The target is a bacterial NADP-dependent oxidoreductase domain-containing protein.

Target sequence: MPYRQLGKAGVQVSVIGLGTNRFGTDAVPQQDVHTIMDAAGDLGINFIDTADIYVKVRSEETPGKALKGRWDRFVLASKFSMHMSDGPNDWGTSRYHMMHAVEASLRRLQNDHIDLYYVHRWDDRTPVEELLRGLDDLIRMGKVIFSES

Starting minibinder sequence: QSLYDLFDPETVEALRKVAKRLKPFPGSVRVINKNGDIFVVNLNPEEGTLEVYTDDDDTVLSRAPLDLDQ

Predicted starting complex, target first:
Amino acid sequence: MPYRQLGKAGVQVSVIGLGTNRFGTDAVPQQDVHTIMDAAGDLGINFIDTADIYVKVRSEETPGKALKGRWDRFVLASKFSMHMSDGPNDWGTSRYHMMHAVEASLRRLQNDHIDLYYVHRWDDRTPVEELLRGLDDLIRMGKVIFSES
Amino acid sequence: QSLYDLFDPETVEALRKVAKRLKPFPGSVRVINKNGDIFVVNLNPEEGTLEVYTDDDDTVLSRAPLDLDQ
């Protein structure tokens, strides 16, 4: 398995990463997620790309269960900003939503950090400075290692 | 249009090995090219195919059989 730098970050990732967008569907139940994650590890995959919106949060919960206590072997990417519910603050890139979204993602993933945390869809309502400051604060808190916006 | 137009041979070989191992499961993988660009590859075991997209566009760039045997 070859490894490459991810964008401009100093982290090395496997040239093949795993997307979780089918995890927790009827076609890929929890047991299959365990099998897929074991196969990924055997293949030398260290990059996991997920999102909070995927499969009504199940795409974070299922690898969270499978990889609990083993996340240090992976570069974990997740994303936020999509409509999680109908409330006016339940989506977007405001500091208010970002701080709630990251905490919910960490609980589902059963990890104390996300390595790469980035915007799924831009929110024209939020000033870019608020978005960038919020991401920087998550890095300083140790909840996020890298961010892209 | 071909996988070799998008990716170097080493990357295509890695994709072949992963797709063969994950063939029973519908899903997607991410492919990082030499420039660090991220591509999405959907694995479709029912059709026996894979399809390549850019990370920010749903235009199919390439389609290939899941059985990339050499």

Every structure and every effect on binding described here is computed, not measured.

Would the mutant with proline 26 to alanine and isoleucine 32 to glutamate bind better or worse than the starting design?

Worse, by prediction, so the start remains the incumbent. The binder's Ile32 rests against the target's Arg4, Val13 and Phe47, whereas Glu32 keeps only a backbone hydrogen bond to target Val15. Ala26 also loosens contact with target Val28. Lost nonpolar contact at either site could be responsible.

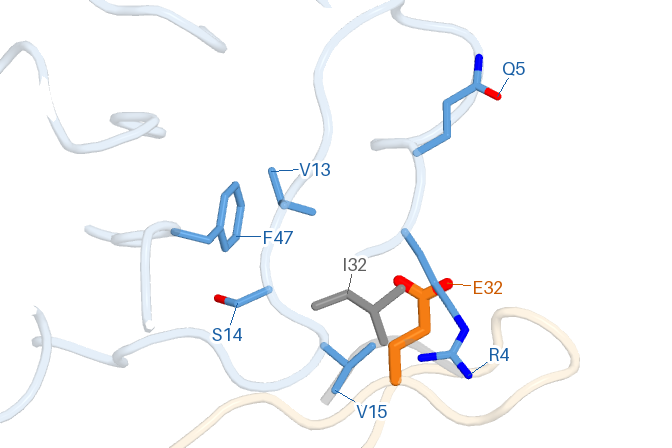
Isoleucine 32 to glutamate, with the old side chain gray, the new one orange and target residues, including Arg4, Val13 and Phe47, blue. The close-ups each come from a single predicted structure, whose polar contacts are dashed; some don't hold up in repeat predictions, and the text doesn't count them.

Do glutamate 10 to aspartate and phenylalanine 25 to tyrosine make this binder stickier?

No, it is predicted to be about equally sticky, and the incumbent stays. The shorter Asp10 only grazes the target's Pro2. Tyr25 gives up target Thr35 but still lies against Asp32 and Ile36, suggesting that either ring can serve here.

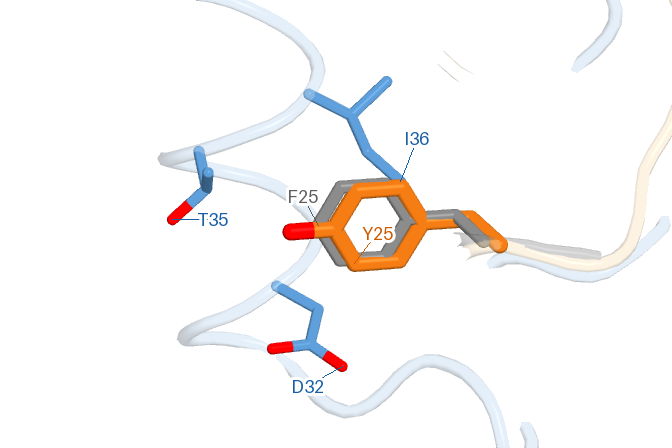
Phenylalanine 25 to tyrosine, beside target Asp32, Thr35 and Ile36.

Is phenylalanine 25 to valine, with serine 28 to leucine, an upgrade?

No, it is a predicted sidegrade and is not kept. Val25 trades the target's helix for its loop residues Arg22 and Val28. The binder's Leu28 loses serine's hydrogen bond to target Asn21 but reaches target Leu18, Phe23 and Ile36. The gains and losses may cancel.

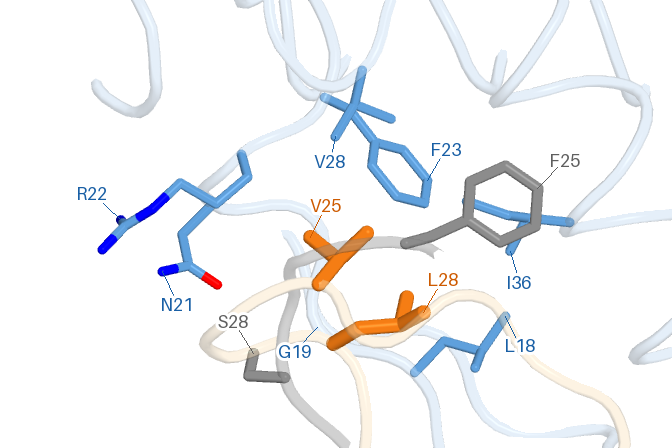
Serine 28 to leucine and phenylalanine 25 to valine, near target Leu18, Asn21, Arg22 and Ile36.

Do proline 26 to aspartate and serine 28 to lysine improve complementarity?

No, modelled binding worsens, and both are dropped. Asp26 loses proline's contact with the target's Val28, and the binder's Lys28 touches target Asn21 without serine's hydrogen bond. Neither new charge finds a salt bridge, which may leave those losses uncompensated.

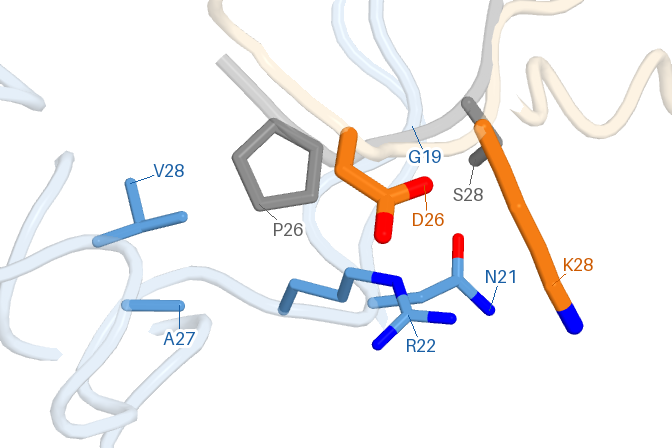
Serine 28 to lysine and proline 26 to aspartate, near target Asn21, Arg22 and Val28.

Do glycine 27 to valine and isoleucine 38 to arginine improve binding?

Yes, predicted binding improves, and this mutant becomes the incumbent. Val27 sets a nonpolar side chain against the target's Ile36, where glycine has none to offer. Arg38 replaces a glancing contact with target Leu6 by a salt bridge to target Glu148. The binder's Arg30 also gains a hydrogen bond to target Asn21. Either mutation, or both, could supply the benefit.

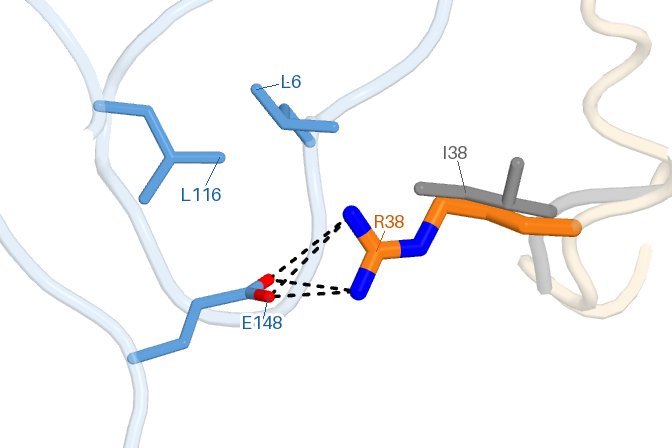
Isoleucine 38 to arginine, with target Leu6, Leu116 and Glu148.

Would threonine 11 to serine, with leucine 15 to phenylalanine, bind better or worse than the incumbent?

Worse, in the prediction, so neither is kept. Ser11 preserves the hydrogen bond to the target's Arg4, and Phe15 still meets target Ile16. The cost may be indirect: binder Val29 loses contact with that isoleucine, and binder Arg30 loses its hydrogen bond to target Asn21.

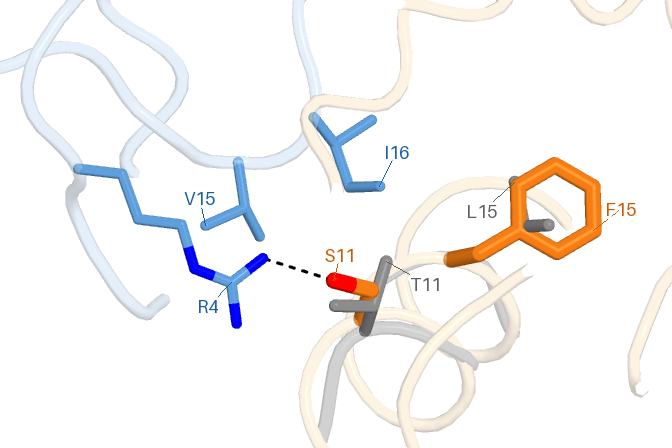
Threonine 11 to serine and leucine 15 to phenylalanine, with target Arg4, Val15 and Ile16.

Do serine 28 to threonine and arginine 30 to isoleucine make the binder stickier?

No, computed stickiness is about equal, and the incumbent stands. Ile30 loses the salt bridge to the target's Asp49 and the hydrogen bond to its Asn21, yet retains target Gly17 and Phe47. Thr28 keeps serine's hydrogen bonds and fits more closely against Asn21, possibly offsetting the loss.

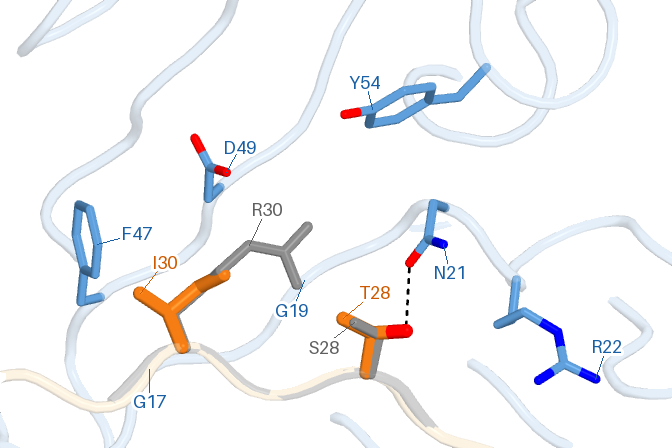
Arginine 30 to isoleucine and serine 28 to threonine, near target Asn21, Phe47 and Asp49.

Is arginine 21 to histidine, with valine 31 to serine, an upgrade?

No, it is a predicted downgrade and is discarded. His21 still touches the target's Leu43 but loses arginine's contact with Ala39 and its salt bridge to Asp42. Small, polar Ser31 scarcely reaches target Ile16, which valine covers. Both losses plausibly matter.

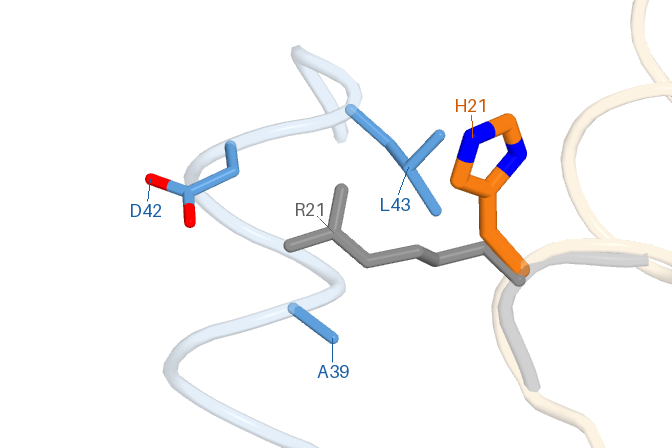
Arginine 21 to histidine, beside target Ala39, Asp42 and Leu43.

Do threonine 11 to valine and serine 62 to alanine improve complementarity?

Yes, modelled binding improves, and both join the incumbent. Val11 swaps a hydroxyl for a methyl, trading a hydrogen bond to the target's Arg4 for nonpolar contact with its Val15. Arg4 instead gains a salt bridge from binder Glu10 and a hydrogen bond from the backbone of binder Asn33. Position 62 has no lasting target contact before or after, so Val11 is the likelier cause, though it is not tested alone.

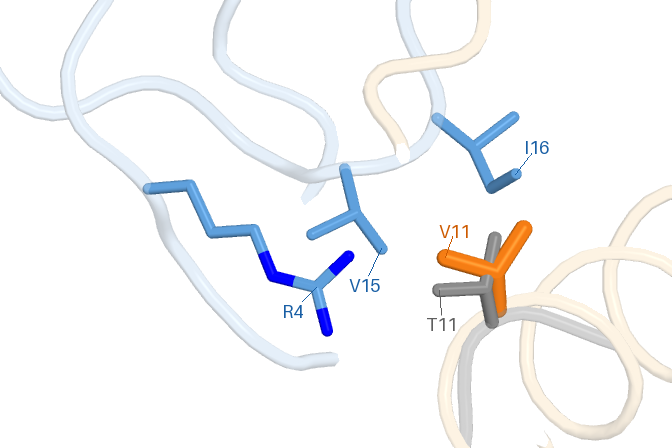
Threonine 11 to valine, with target Arg4, Val15 and Ile16.

Do valine 18 to isoleucine and arginine 30 to glutamine improve binding?

No, they make predicted binding far worse and are dropped. Ile18 keeps valine's target partners, Ile16, Leu43 and Ile45. Neutral Gln30 exchanges the salt bridge to target Asp49 for a hydrogen bond and loses target Phe47 and Asn21. The salt bridges from binder Glu10 and Arg38 vanish too, so the large drop may reflect a wider disturbance.

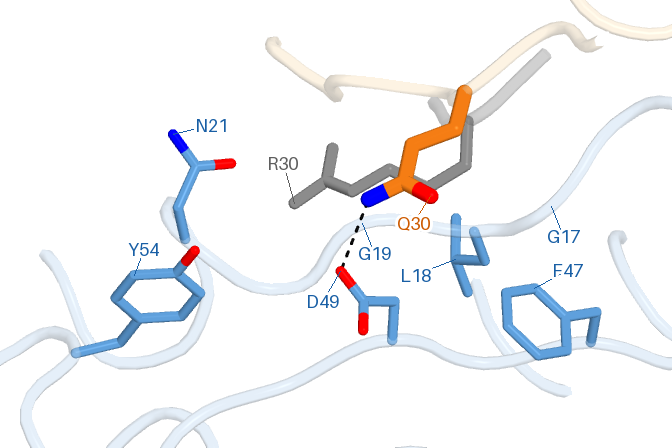
Arginine 30 to glutamine, near target Asn21, Phe47 and Asp49.

Would arginine 30 to methionine, with lysine 34 to threonine, bind better or worse than the incumbent?

It is expected to bind worse, so the incumbent holds. Met30 still lies against the target's Gly17, Phe47 and Asp49, but without arginine's side-chain hydrogen bond and salt bridge. Thr34 gains a hydrogen bond to target Arg4, while binder Asp8 and Ile32 lose their polar links to it. Either site could account for the decline.

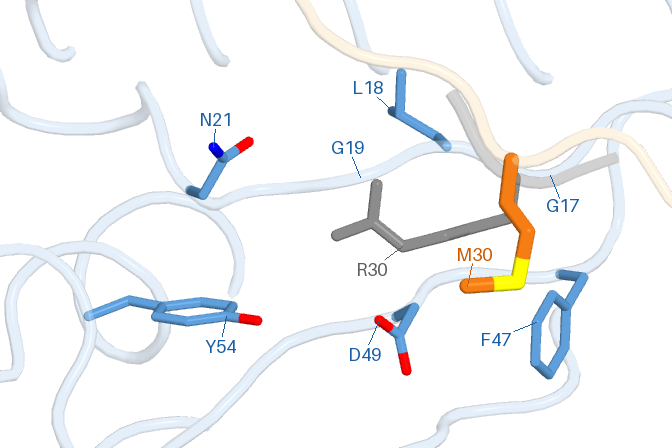
Arginine 30 to methionine, near target Gly17, Phe47 and Asp49.

Do lysine 17 to glutamate and arginine 38 to valine make the binder stickier?

No, the mutant is predicted to be less sticky and is set aside. Binder position 17 only brushes the target's Leu43 either way. Val38 loses the salt bridge to target Glu148 and finds no steady replacement. That is the clearest explanation, although the charge reversal at 17 may contribute.

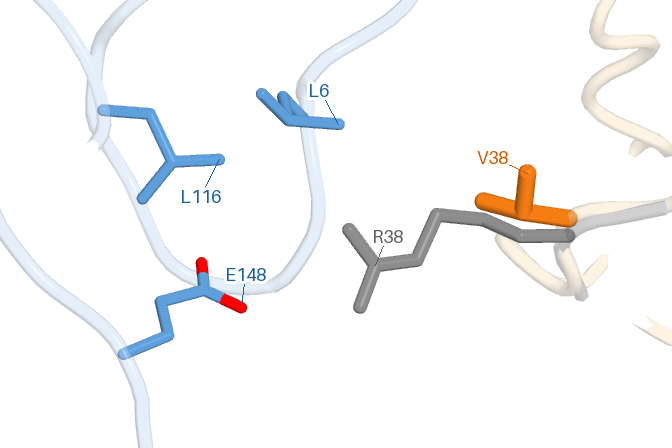
Arginine 38 to valine, with target Leu6, Leu116 and Glu148.

Is valine 29 to leucine, with lysine 34 to proline, an upgrade?

No, it is a computed downgrade, and neither carries forward. Leu29 keeps contact with the target's Ile16, and Pro34, like lysine, only skims target Arg4. However, Arg4 loses its salt bridge to binder Asp8 and its hydrogen bond to the backbone of binder Ile32. Proline's rigidity may unsettle this corner.

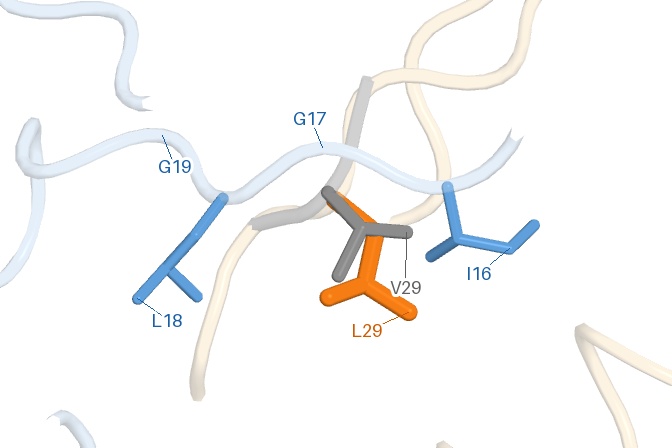
Valine 29 to leucine, along target Ile16, Gly17, Leu18 and Gly19.

Do isoleucine 32 to glutamate and glutamine 70 to asparagine improve complementarity?

No, predicted binding worsens, leaving the incumbent in place. Glu32 gains a salt bridge to the target's Arg4 but loses the backbone hydrogen bonds to target Arg4 and Val15. Binder Asp8 and Asn33 also lose their bonds to Arg4. Position 70 makes no stable contact either way, so the glutamate probably disrupts more than it adds.

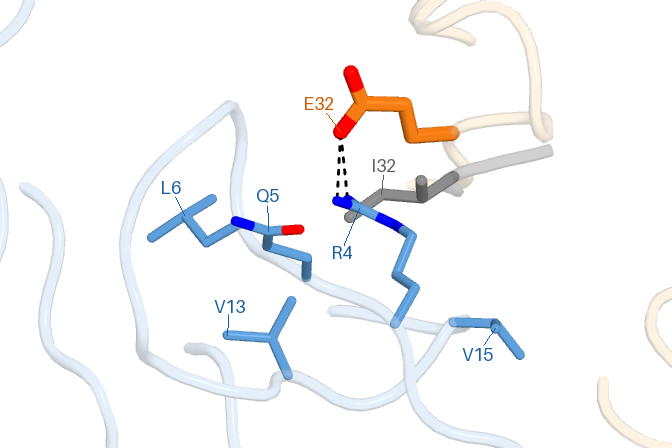
Isoleucine 32 to glutamate, near target Arg4, Val13 and Val15.

Do aspartate 8 to glutamate and arginine 21 to tryptophan improve binding?

No, they weaken modelled binding and are not kept. Glu8 preserves the salt bridge to the target's Arg4. Trp21 covers target Ala39 and Leu43 but cannot replace the salt bridge to Asp42. As with histidine here, binder Val18 also loses Leu43, suggesting that a ring substitutes poorly for arginine's charge and flexible reach.

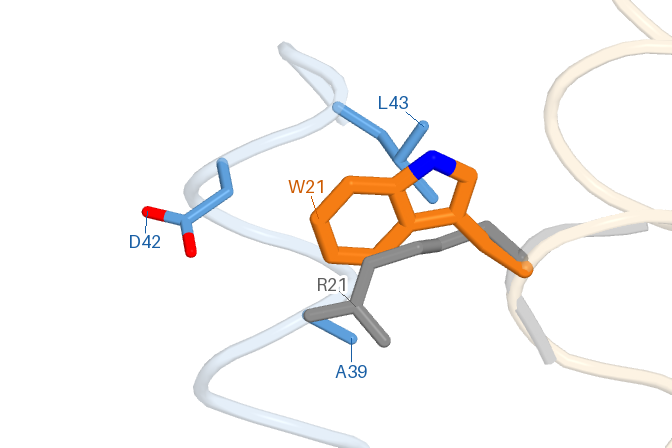
Arginine 21 to tryptophan, beside target Ala39, Asp42 and Leu43.

Would valine 11 to leucine, with arginine 30 to phenylalanine, bind better or worse than the incumbent?

Worse, by prediction, so the incumbent stays. Leu11 reaches the target's Ile16 as well as Val15, but Phe30 loses target Phe47 and the polar bonds to Asp49 and Asn21. Binder Val27, Val31 and Asn33 also lose contacts, perhaps because the new side chains shift how the binder sits.

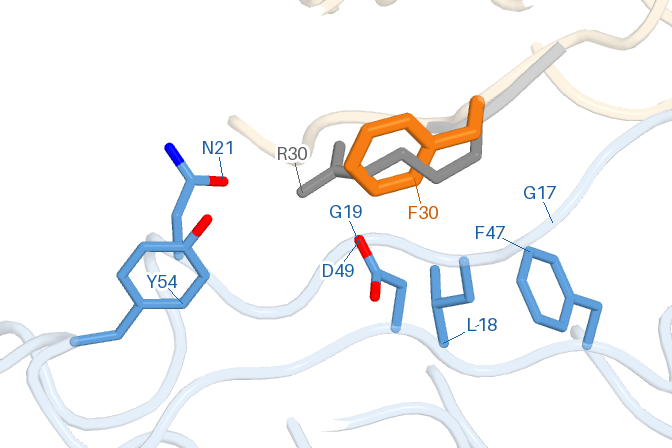
Arginine 30 to phenylalanine, near target Gly19, Phe47 and Asp49.

Which design comes out best overall?

The predictions favor the one carrying threonine 11 to valine, glycine 27 to valine, isoleucine 38 to arginine and serine 62 to alanine. Its interface is modelled with confidence.

Final sequence: QSLYDLFDPEVVEALRKVAKRLKPFPVSVRVINKNGDRFVVNLNPEEGTLEVYTDDDDTVLARAPLDLDQ

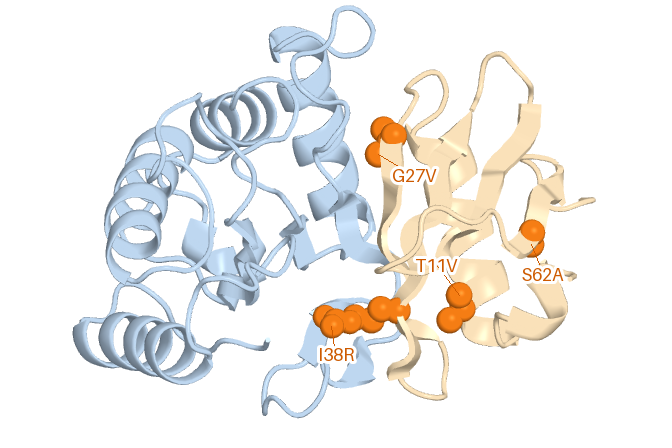
The final complex, with the target pale blue, the binder pale orange and side chains that differ from the start as orange spheres.

What does this target want from a binder?

The predictions favor a binder strand whose backbone at positions 28, 30 and 32 pairs with the target's Gly19, Gly17 and Val15. Modest nonpolar side chains surround this pairing: binder Ala14, Leu15, Val18, Val29 and Val31 gather on target Ile16, Val11 meets target Val15, and Val27 meets target Leu18 and Ile36.

They also favor matched charges, with binder Asp8 and Glu10 facing target Arg4, and binder Arg21, Arg30 and Arg38 facing target Asp42, Asp49 and Glu148 respectively. Binder position 25 appears tolerant, and isoleucine at 30 breaks even when accompanied by Thr28.

Because the mutations come in pairs, individual blame is inferred. Within that limit, the predictions disfavor binders with glutamate at 32, charges at 26 and 28 together, rings at 21, valine at 38, or glutamine, methionine or phenylalanine at 30, along with changes that add one contact while breaking the network around the target's Arg4.